A tryptophan on one helix is the most distinctive residue of the site we are looking at, with small hydrophobic side chains nearby and several arginines around them. The target is a toxin from Novosphingobium, possibly just one domain of it, and the binder is a nanobody.

The target sequence: MRVLEFSRAAVADLARIWRYSSANWGAQQADCYARELRYACRQLADGRKIGRMTIAQDGMFKLRSGAHMIYYRMTTKQVTVIRVLHAKQDVDRHL

The starting nanobody: EVQLLESGGGLVQAGDSLRLSCAASGRTSSILAMGWFRQAPGKEREFVAAITRFLEITYYADSVKGRFTISRDNAKNTVYLQMNSLKPEDTAIYYCAAAKDVGDSLFQSEKDYDYWGQGTQVTVSS

In silico complex, binder last:
């Protein structure tokens, strides 16, 4: 099993998501959504899911969870979540 | 305003376990992360562990990894520090802290925290 780690930028992204969700839908819904994101990240670390490779040549992968896209790098020992961004931003541009 | 109240400290023997609690009250919706620091006599206060609200991301000082576990109860705005395999070197006043923003040291420095409890004494005898 790989160790699951988060970059500072990813932690900042998650803080913004939590504050937005909590302000608009309440703390319970924000916590529920967080649990779904956490589960998705755990599945990446456990090897139960593998995201799609991005076009970038730096070994970056992405996996959709709810309204957000999880951007991560992976080694044999760890998964590092680099960013968590709203999925609609990139999808709308390319669709 | 946020108030933090630590509990669970005491005197134990080396090898014992102890669980600390920290209850947050007041304007707790602003809290993004909570953590534990400790200060032994004659030493500077040092980071022990932290946990974020969102995704419950955890951080530990190297000296406690594998022995201490931080957790939280979202419904109660309470964090816990489970301390196993205690050593005399763990003897200190343990302080709970809460942060409202992501700090420069990712919750691993005193400067990242905005609110502090009064502390609870943990003494580990050999």
């Amino acid at each position: 099993m790989r160790v699951l780690e988060f970059s500072r930028a990813a932690v900042a992204d998650l803080a913004r998501i939590w504050r937005y969700s909590s302000a608009n839908w309440g703390a319970q819904q924000a916590d529920c959504y967080a649990r779904e994101l956490r589960y998705a990240c755990r599945q990446l670390a456990d090897g139960r899911k593998i995201g799609r490779m991005t076009i970038a040549q730096d070994g970056m992968f992405k996996l959709r969870s709810g309204a957000h896209m999880i951007y991560y790098r992976m080694t044999t020992k760890q998964v590092t979540v680099i960013r968590v961004l709203h999925a609609k931003q990139d999808v709308d541009r390319h669709l | 305003e946020v108030q933090l109240l630590e509990s669970g400290g005491g005197l134990v023997q080396a090898g014992d376990s102890l669980r600390l609690s920290c209850a947050a009250s007041g304007r707790t919706s602003s809290i993004l992360a909570m953590g534990w620091f400790r200060q032994a006599p004659g030493k500077e206060r040092e980071f022990v562990a932290a946990i974020t609200r969102f995704l419950e991301i955890t951080y530990y000082a190297d000296s406690v990894k594998g022995r201490f576990t931080i957790s939280r109860d979202n419904a109660k705005n309470t964090v816990y520090l489970q301390m196993n395999s205690l050593k005399p070197e763990d003897t200190a006043i343990y302080y709970c802290a809460a942060a409202k923003d992501v700090g420069d040291s990712l919750f691993q420095s005193e400067k990242d925290y905005d609110y502090w409890g009064q502390g609870t004494q943990v003494t580990v005898s050999s």

Every structure and effect here comes from a structural model, so treat them as plausible predictions that nobody has measured. Numbering runs sequentially along each chain, with no antibody scheme.

At the start, the binder's CDR2 lies against the target's F6, L14, W18, A34 and R38, CDR3 reaches R8, V11 and R19, and CDR1 meets A15. Each round mutates the best binder so far, which we call the template.

## Round 1: L106R, F107L

In CDR3, L106 rests on the target's R8 and V11, and F107 on V11. When you put L106R and F107L into the binder, predicted affinity falls sharply. R106 sits beside target R8, L107 has no stable contact, and binder D104 loses its salt bridge to R8. Charge repulsion plausibly contributes.

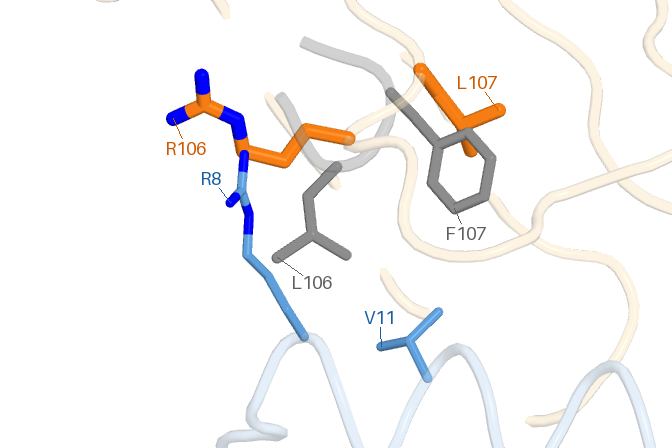
L106R and F107L near target R8 and V11, with old side chains gray, new ones orange and target residues blue. Throughout, dashed lines are the polar contacts of just the one model drawn; the text goes by what most predictions agree on, which may be fewer bonds.

## Round 2: L55V, I57V, V102I, L106G

Binder L55 contacts the target's F6, L14, A34, L37 and R38, I57 contacts F6, and V102 and L106 cover R8 and V11. With L55V, I57V, V102I and L106G, modelled binding comes out much weaker than for the template. V55 loses target A34 and L37, I102 shifts to A12 and A15, and G106 only grazes R8. The D104 salt bridge also goes, so the cost may be spread across both loops.

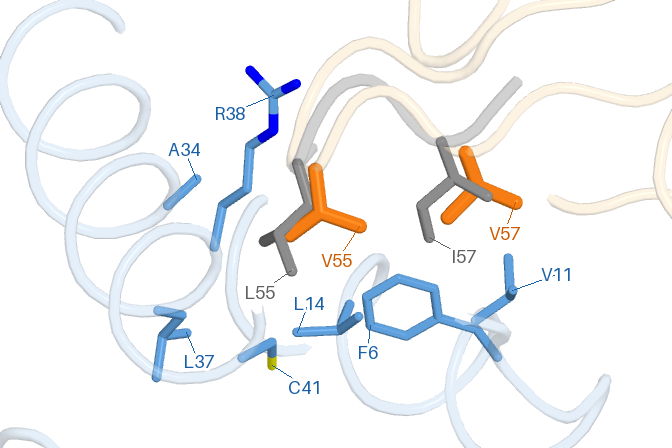
L55V and I57V among target F6, V11, L14, A34, L37 and R38.

## Round 3: R53Y, V102N

Binder R53 lies against the target's W18, and V102 against R8 and V11. In the R53Y, V102N variant, the predicted interaction is greatly weakened. The model cannot place the binder reliably, so we have no new contacts to read. Arginine stacks well on tryptophan, and asparagine is polar for a spot beside valine, so either mutation could matter.

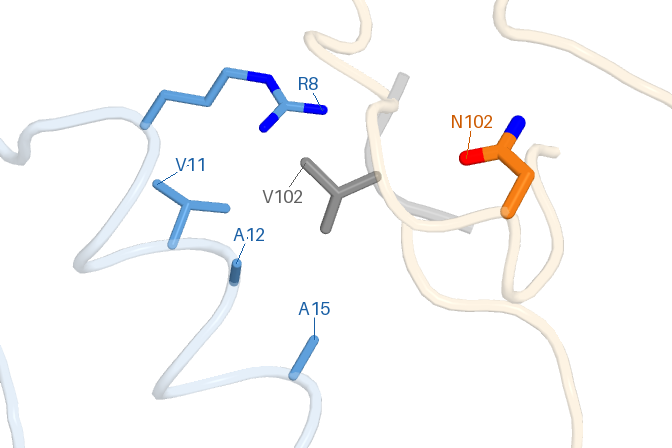
V102N laid onto the template's pose, near target R8, V11, A12 and A15.

## Round 4: L32D

L32, in CDR1, touches the target's A15. On the matter of L32D, predicted binding suffers badly, and no dependable pose emerges. This mutation stands alone, so the loss belongs to it. Probably a carboxylate is costly to strip of water against a nonpolar surface.

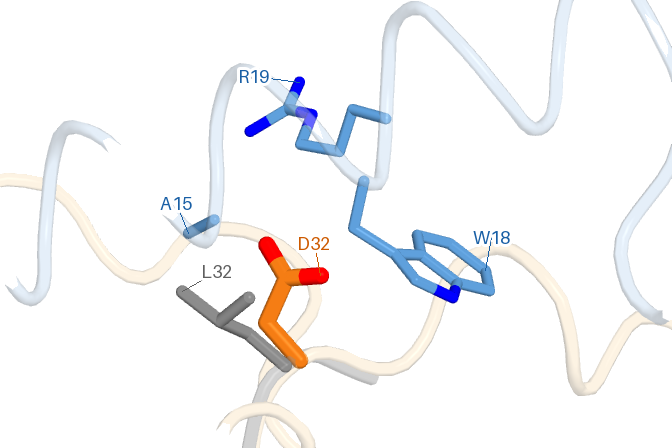
L32D beside target A15, W18 and R19.

## Round 5: I57V, K100R, L106G, Y113F

Binder I57 meets target F6, K100 hydrogen-bonds to R19 through backbone, L106 covers R8 and V11, and Y113 has no regular partner. Together, I57V, K100R, L106G and Y113F likely disfavor complex formation strongly. The pose is uncertain. I57V and L106G also appeared in round 2, which makes lost hydrophobic surface a suspect, though neither is isolated.

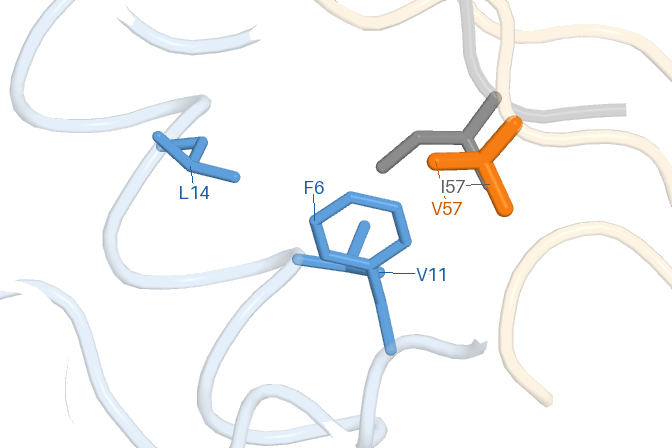
I57V near target F6, V11 and L14.

## Round 6: L55R

Binder L55 occupies the patch formed by target F6, L14, A34, L37 and R38. Under L55R, predicted affinity goes down. R55 gives up those contacts and lies near the target's R38, suggesting that a positive charge suits neither the greasy patch nor its rim.

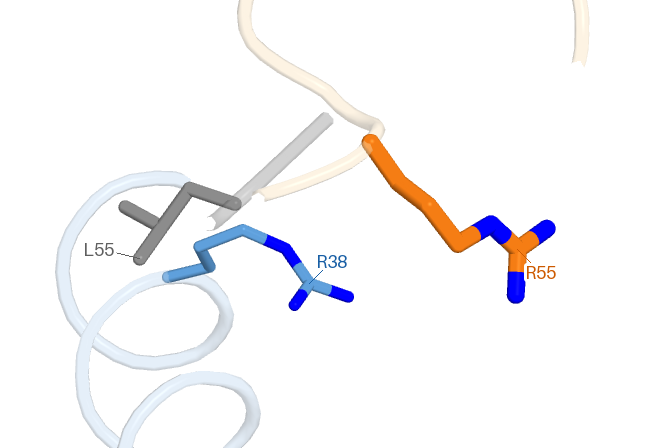
L55R near target R38, with the old binder laid onto the new pose.

## Round 7: G103S, D104V

Both positions engage target R8, G103 through a backbone hydrogen bond and D104 through a salt bridge. When you put G103S and D104V into the binder, computed affinity falls. S103 makes no lasting contact, and V104 offers R8 only a backbone hydrogen bond. Losing the charge pair may matter, as may losing glycine's flexibility.

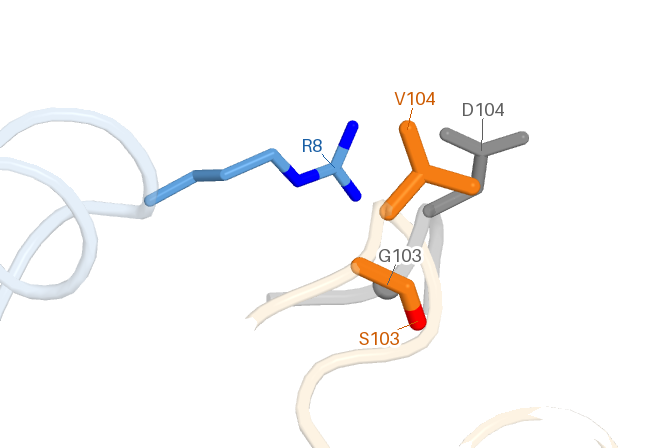
G103S and D104V beside target R8.

## Round 8: R53T, L55E, D101G, D104S

Binder R53 touches target W18, L55 fills the patch by L14, D101 brushes R19, and D104 pairs with R8. With R53T, L55E, D101G and D104S, predicted binding comes out far weaker than for the template. There is no trustworthy pose, but a charge aimed at a hydrophobic patch and the removal of R8's partner are both plausible costs.

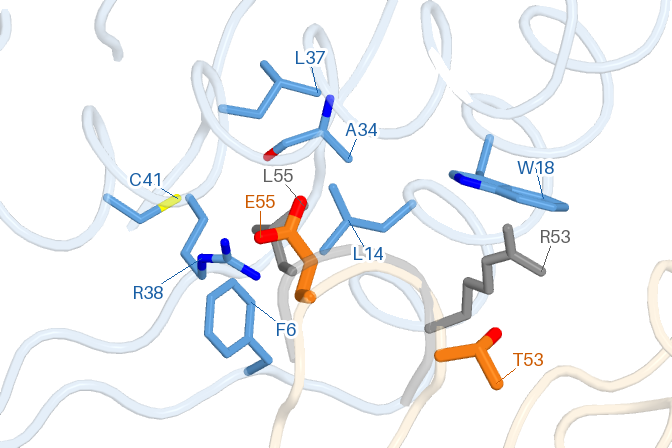
R53T and L55E with target F6, L14, W18, A34, L37 and R38.

## Round 9: R53M, K100W, V102R, G103W

Binder R53 contacts target W18, K100 bonds to R19, and V102 and G103 sit against R8. In the variant with R53M, K100W, V102R and G103W, the modelled interaction is severely weakened. The binder finds no convincing placement. Bulk and positive charge beside target R8 may be too much for this loop.

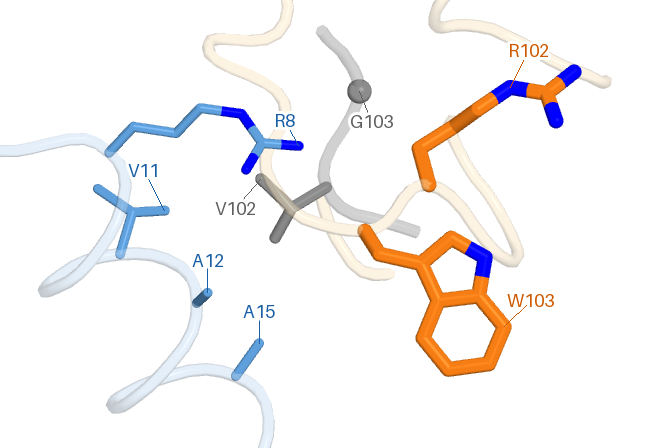
V102R and G103W laid onto the template's pose, near target R8, V11, A12 and A15.

## Round 10: Y59F

Y59, in CDR2, only skims the target's V11. On the matter of Y59F, predicted binding improves, and this becomes the template. F59 skims V11 just as lightly. Elsewhere, binder L32 moves from target A15 to W18, V102 leaves V11, and D104 swaps its salt bridge with R8 for a backbone hydrogen bond. These contacts do not explain the gain.

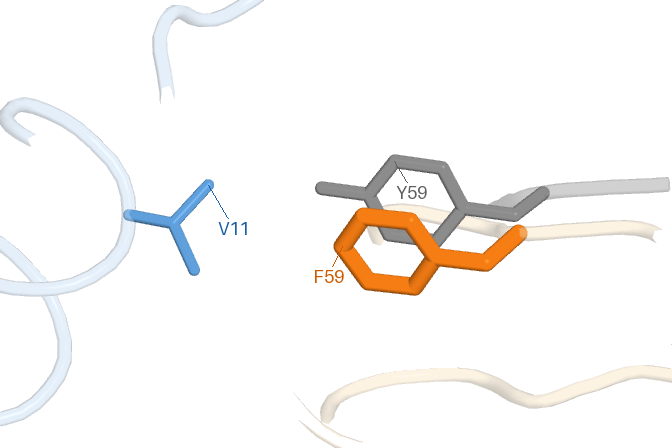
Y59F beside target V11.

## Round 11: R53Y, F54Y, L55I, F107Y

In this template, R53 lies on target W18 and pairs with D31, and F54 covers V11, L14, A15 and W18. Binder L55 keeps its patch, and F107 grazes V11. R53Y, F54Y, L55I and F107Y likely disfavor complex formation by a wide margin. Y54 adds a hydrogen bond to the backbone of target V11, but Y53 loses both partners and I55 keeps only L14 and R38. Those losses probably outweigh the new bond.

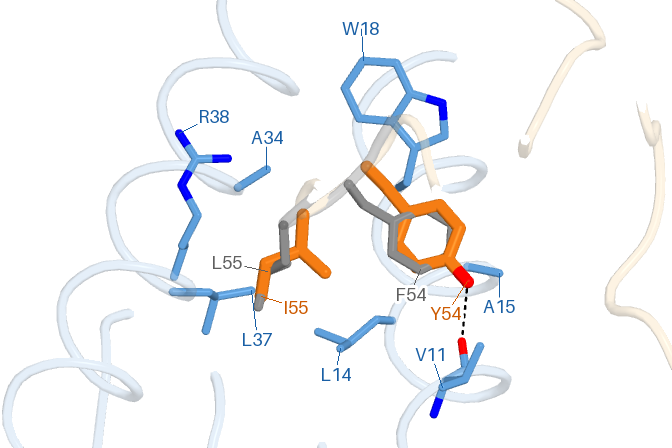
F54Y and L55I among target V11, L14, A15, W18, A34, L37 and R38.

## Round 12: S29K, R53T, F54M, L55G

Binder S29 lightly touches target W18 and A27, while R53, F54 and L55 span the surface from W18 to R38. Under S29K, R53T, F54M and L55G, predicted affinity goes down steeply, leaving no reliable pose. Again a large loss accompanies replacing R53, though never on its own.

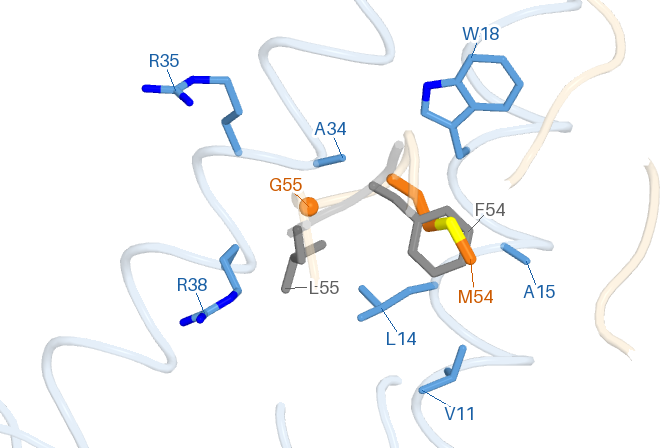
F54M and L55G with target V11, L14, A15, W18, A34 and R38.

## Round 13: L55W, D101W, L106Q, F107V

Binder L55 sits by target L14 and A34, D101 brushes R19, L106 covers R8 and V11, and F107 grazes V11. When you put L55W, D101W, L106Q and F107V into the binder, expected affinity falls a long way. The model settles on no clear pose. Tryptophan may overfill position 55, but we cannot separate that from the CDR3 mutations.

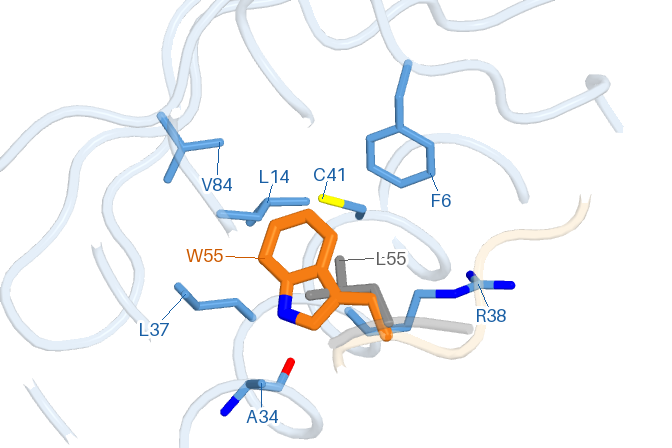
L55W among target F6, L14, A34, L37 and R38.

## Round 14: F54P, L55A

Binder F54 covers target V11, L14, A15 and W18, and L55 reaches F6, L14, A34, L37 and R38. With F54P and L55A, predicted binding comes out stronger than for the template, and we carry both forward.

P54 still meets target L14, A15 and W18, while A55 touches A34 and R38 and gains a backbone hydrogen bond to R38. Binder E56 now pairs with target R35, D101 pairs with R19, and L32 returns to A15. A smaller, stiffer loop tip may seat closer to the helices, although the credit belongs to the pair.

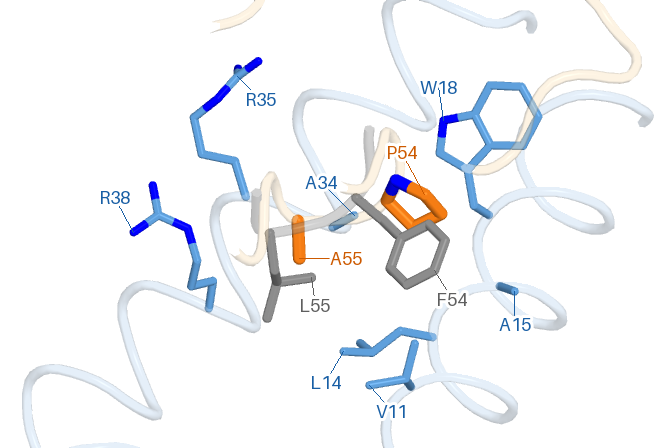
F54P and L55A with target L14, A15, W18, A34, R35 and R38.

## Round 15: S29T, I57L, F59Y, D101E

Binder S29 and F59 now have no consistent contacts, I57 touches target F6, and D101 pairs with R19. In the variant with S29T, I57L, F59Y and D101E, the predicted interaction is strengthened, making it the template. L57 reaches target R38 as well as F6, T29 brushes W18, and Y59 brushes V11. E101 drops the salt bridge, so that pair seems dispensable. Leucine's extra reach is a possible source of the gain.

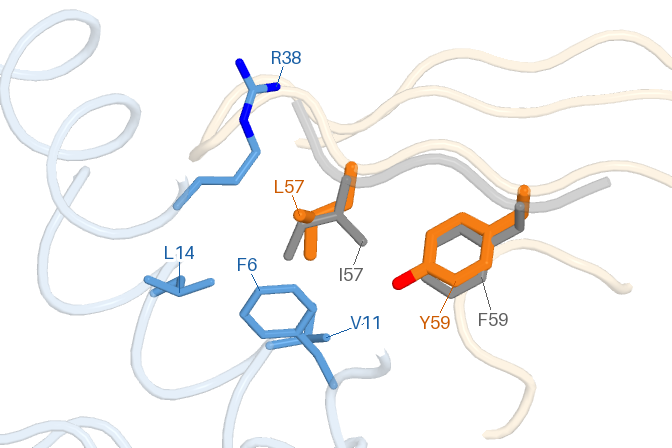
I57L and F59Y near target F6, V11, L14 and R38.

## Round 16: A55F

Binder A55 touches target A34 and makes a backbone hydrogen bond with R38. On the matter of A55F, predicted binding suffers heavily. F55 keeps that bond and fills the patch leucine once occupied, but binder P54 loses target A15 and L57 loses R38. The ring seems to gain its contacts at its neighbors' expense.

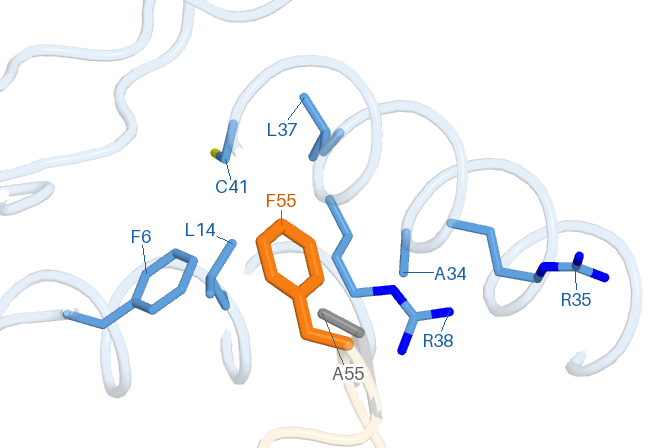
A55F among target F6, L14, A34, L37 and R38.

## Round 17: K100R

Binder K100 makes a backbone hydrogen bond with target R19. K100R likely leaves complex formation about unaffected, and the template keeps lysine. R100 makes the same bond, as you might expect when the charge is conserved and the contact runs through backbone.

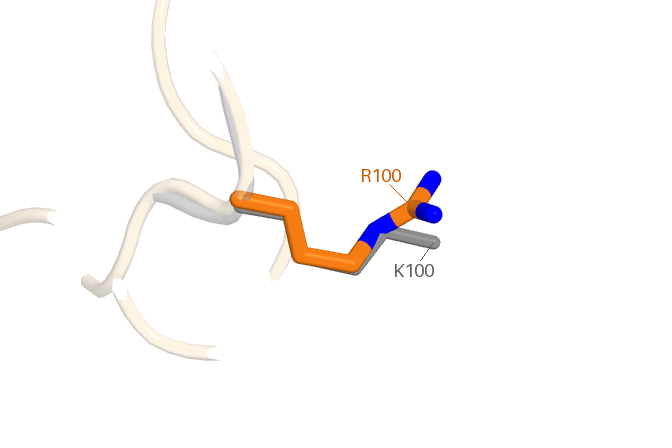
K100R, with no target residue close enough to be drawn.

## Round 18: T29S, E56D, L57I, E101D

Binder T29 brushes target W18, E56 forms salt bridges with R35 and R38, L57 touches F6 and R38, and E101 has no stable partner. Under T29S, E56D, L57I and E101D, computed affinity goes down markedly. D56 keeps only a backbone hydrogen bond to target R38, I57 loses R38, and A55 loses A34. Aspartate may be too short to reach the arginines, and D101's restored bridge to target R19 does not compensate.

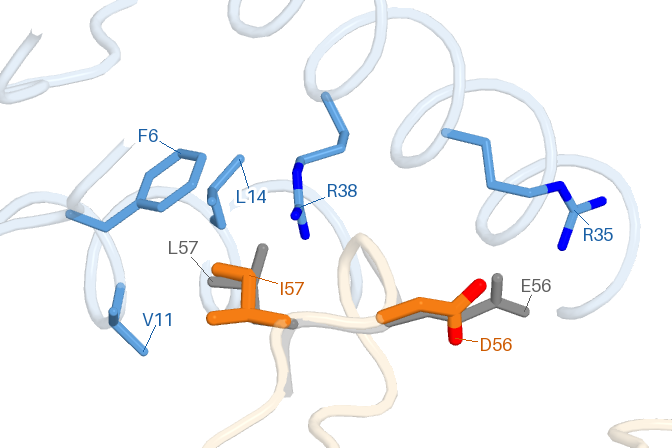
E56D and L57I near target F6, V11, L14, R35 and R38.

## Round 19: A55V

Binder A55, again, rests on target A34 and bonds to R38 through backbone. When you put A55V into the binder, predicted affinity falls sharply. V55 adds contact with target L14, but binder E56 loses its bridge to R35, L57 loses R38, and framework N74 loses a hydrogen bond to D31. As with phenylalanine, extra bulk appears to unseat the loop.

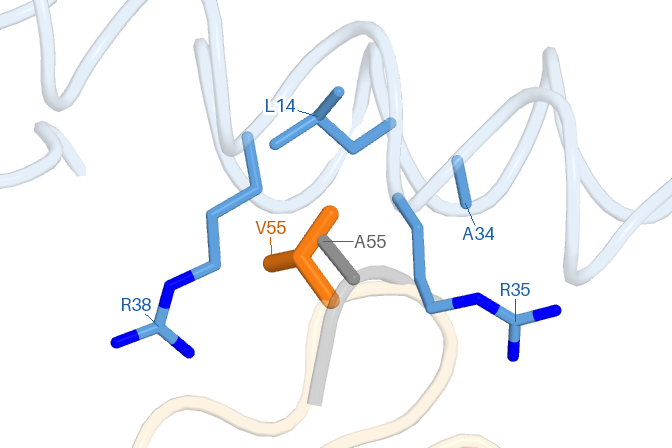
A55V beside target L14, A34, R35 and R38.

## What this target wants

The best design is the round 15 template, carrying S29T, F54P, L55A, I57L and D101E. It is predicted to bind far better than the start, with a confidently modelled interface.

Its sequence: EVQLLESGGGLVQAGDSLRLSCAASGRTTSILAMGWFRQAPGKEREFVAAITRPAELTYYADSVKGRFTISRDNAKNTVYLQMNSLKPEDTAIYYCAAAKEVGDSLFQSEKDYDYWGQGTQVTVSS

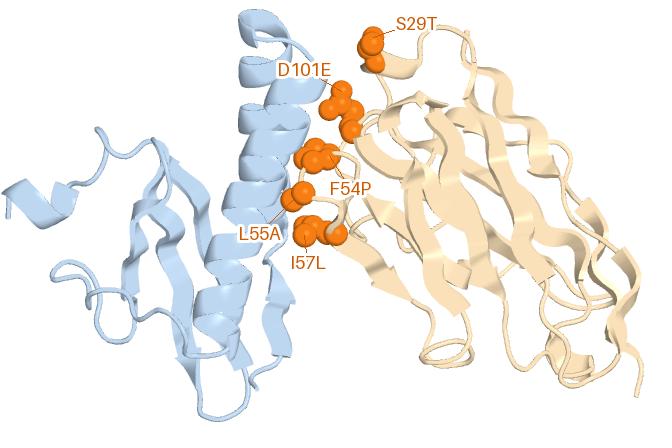
The final complex, with the target pale blue, the binder pale orange and side chains that differ from the start as orange spheres.

The predictions favor a compact CDR2 tip, with proline at 54 against the target's L14, A15 and W18, and alanine at 55 against A34. Around it, they favor arginine at 53 for target W18 and D31, glutamate at 56 for R35 and R38, and leucine at 57 for F6 and R38. In CDR1, they favor a nonpolar residue at 32, facing target A15. In CDR3, they favor keeping V102 and L106 over target R8 and V11, with G103 and D104 engaging R8, while position 100 accepts lysine or arginine. Much of this rests on grouped mutations.

The clearest things to avoid are aspartate at 32, positive charge near the target's R38 and probably R8, and, once proline is at 54, a side chain bulkier than alanine at 55. In these predictions, how the whole loop seats seems to matter more than how much any one side chain touches.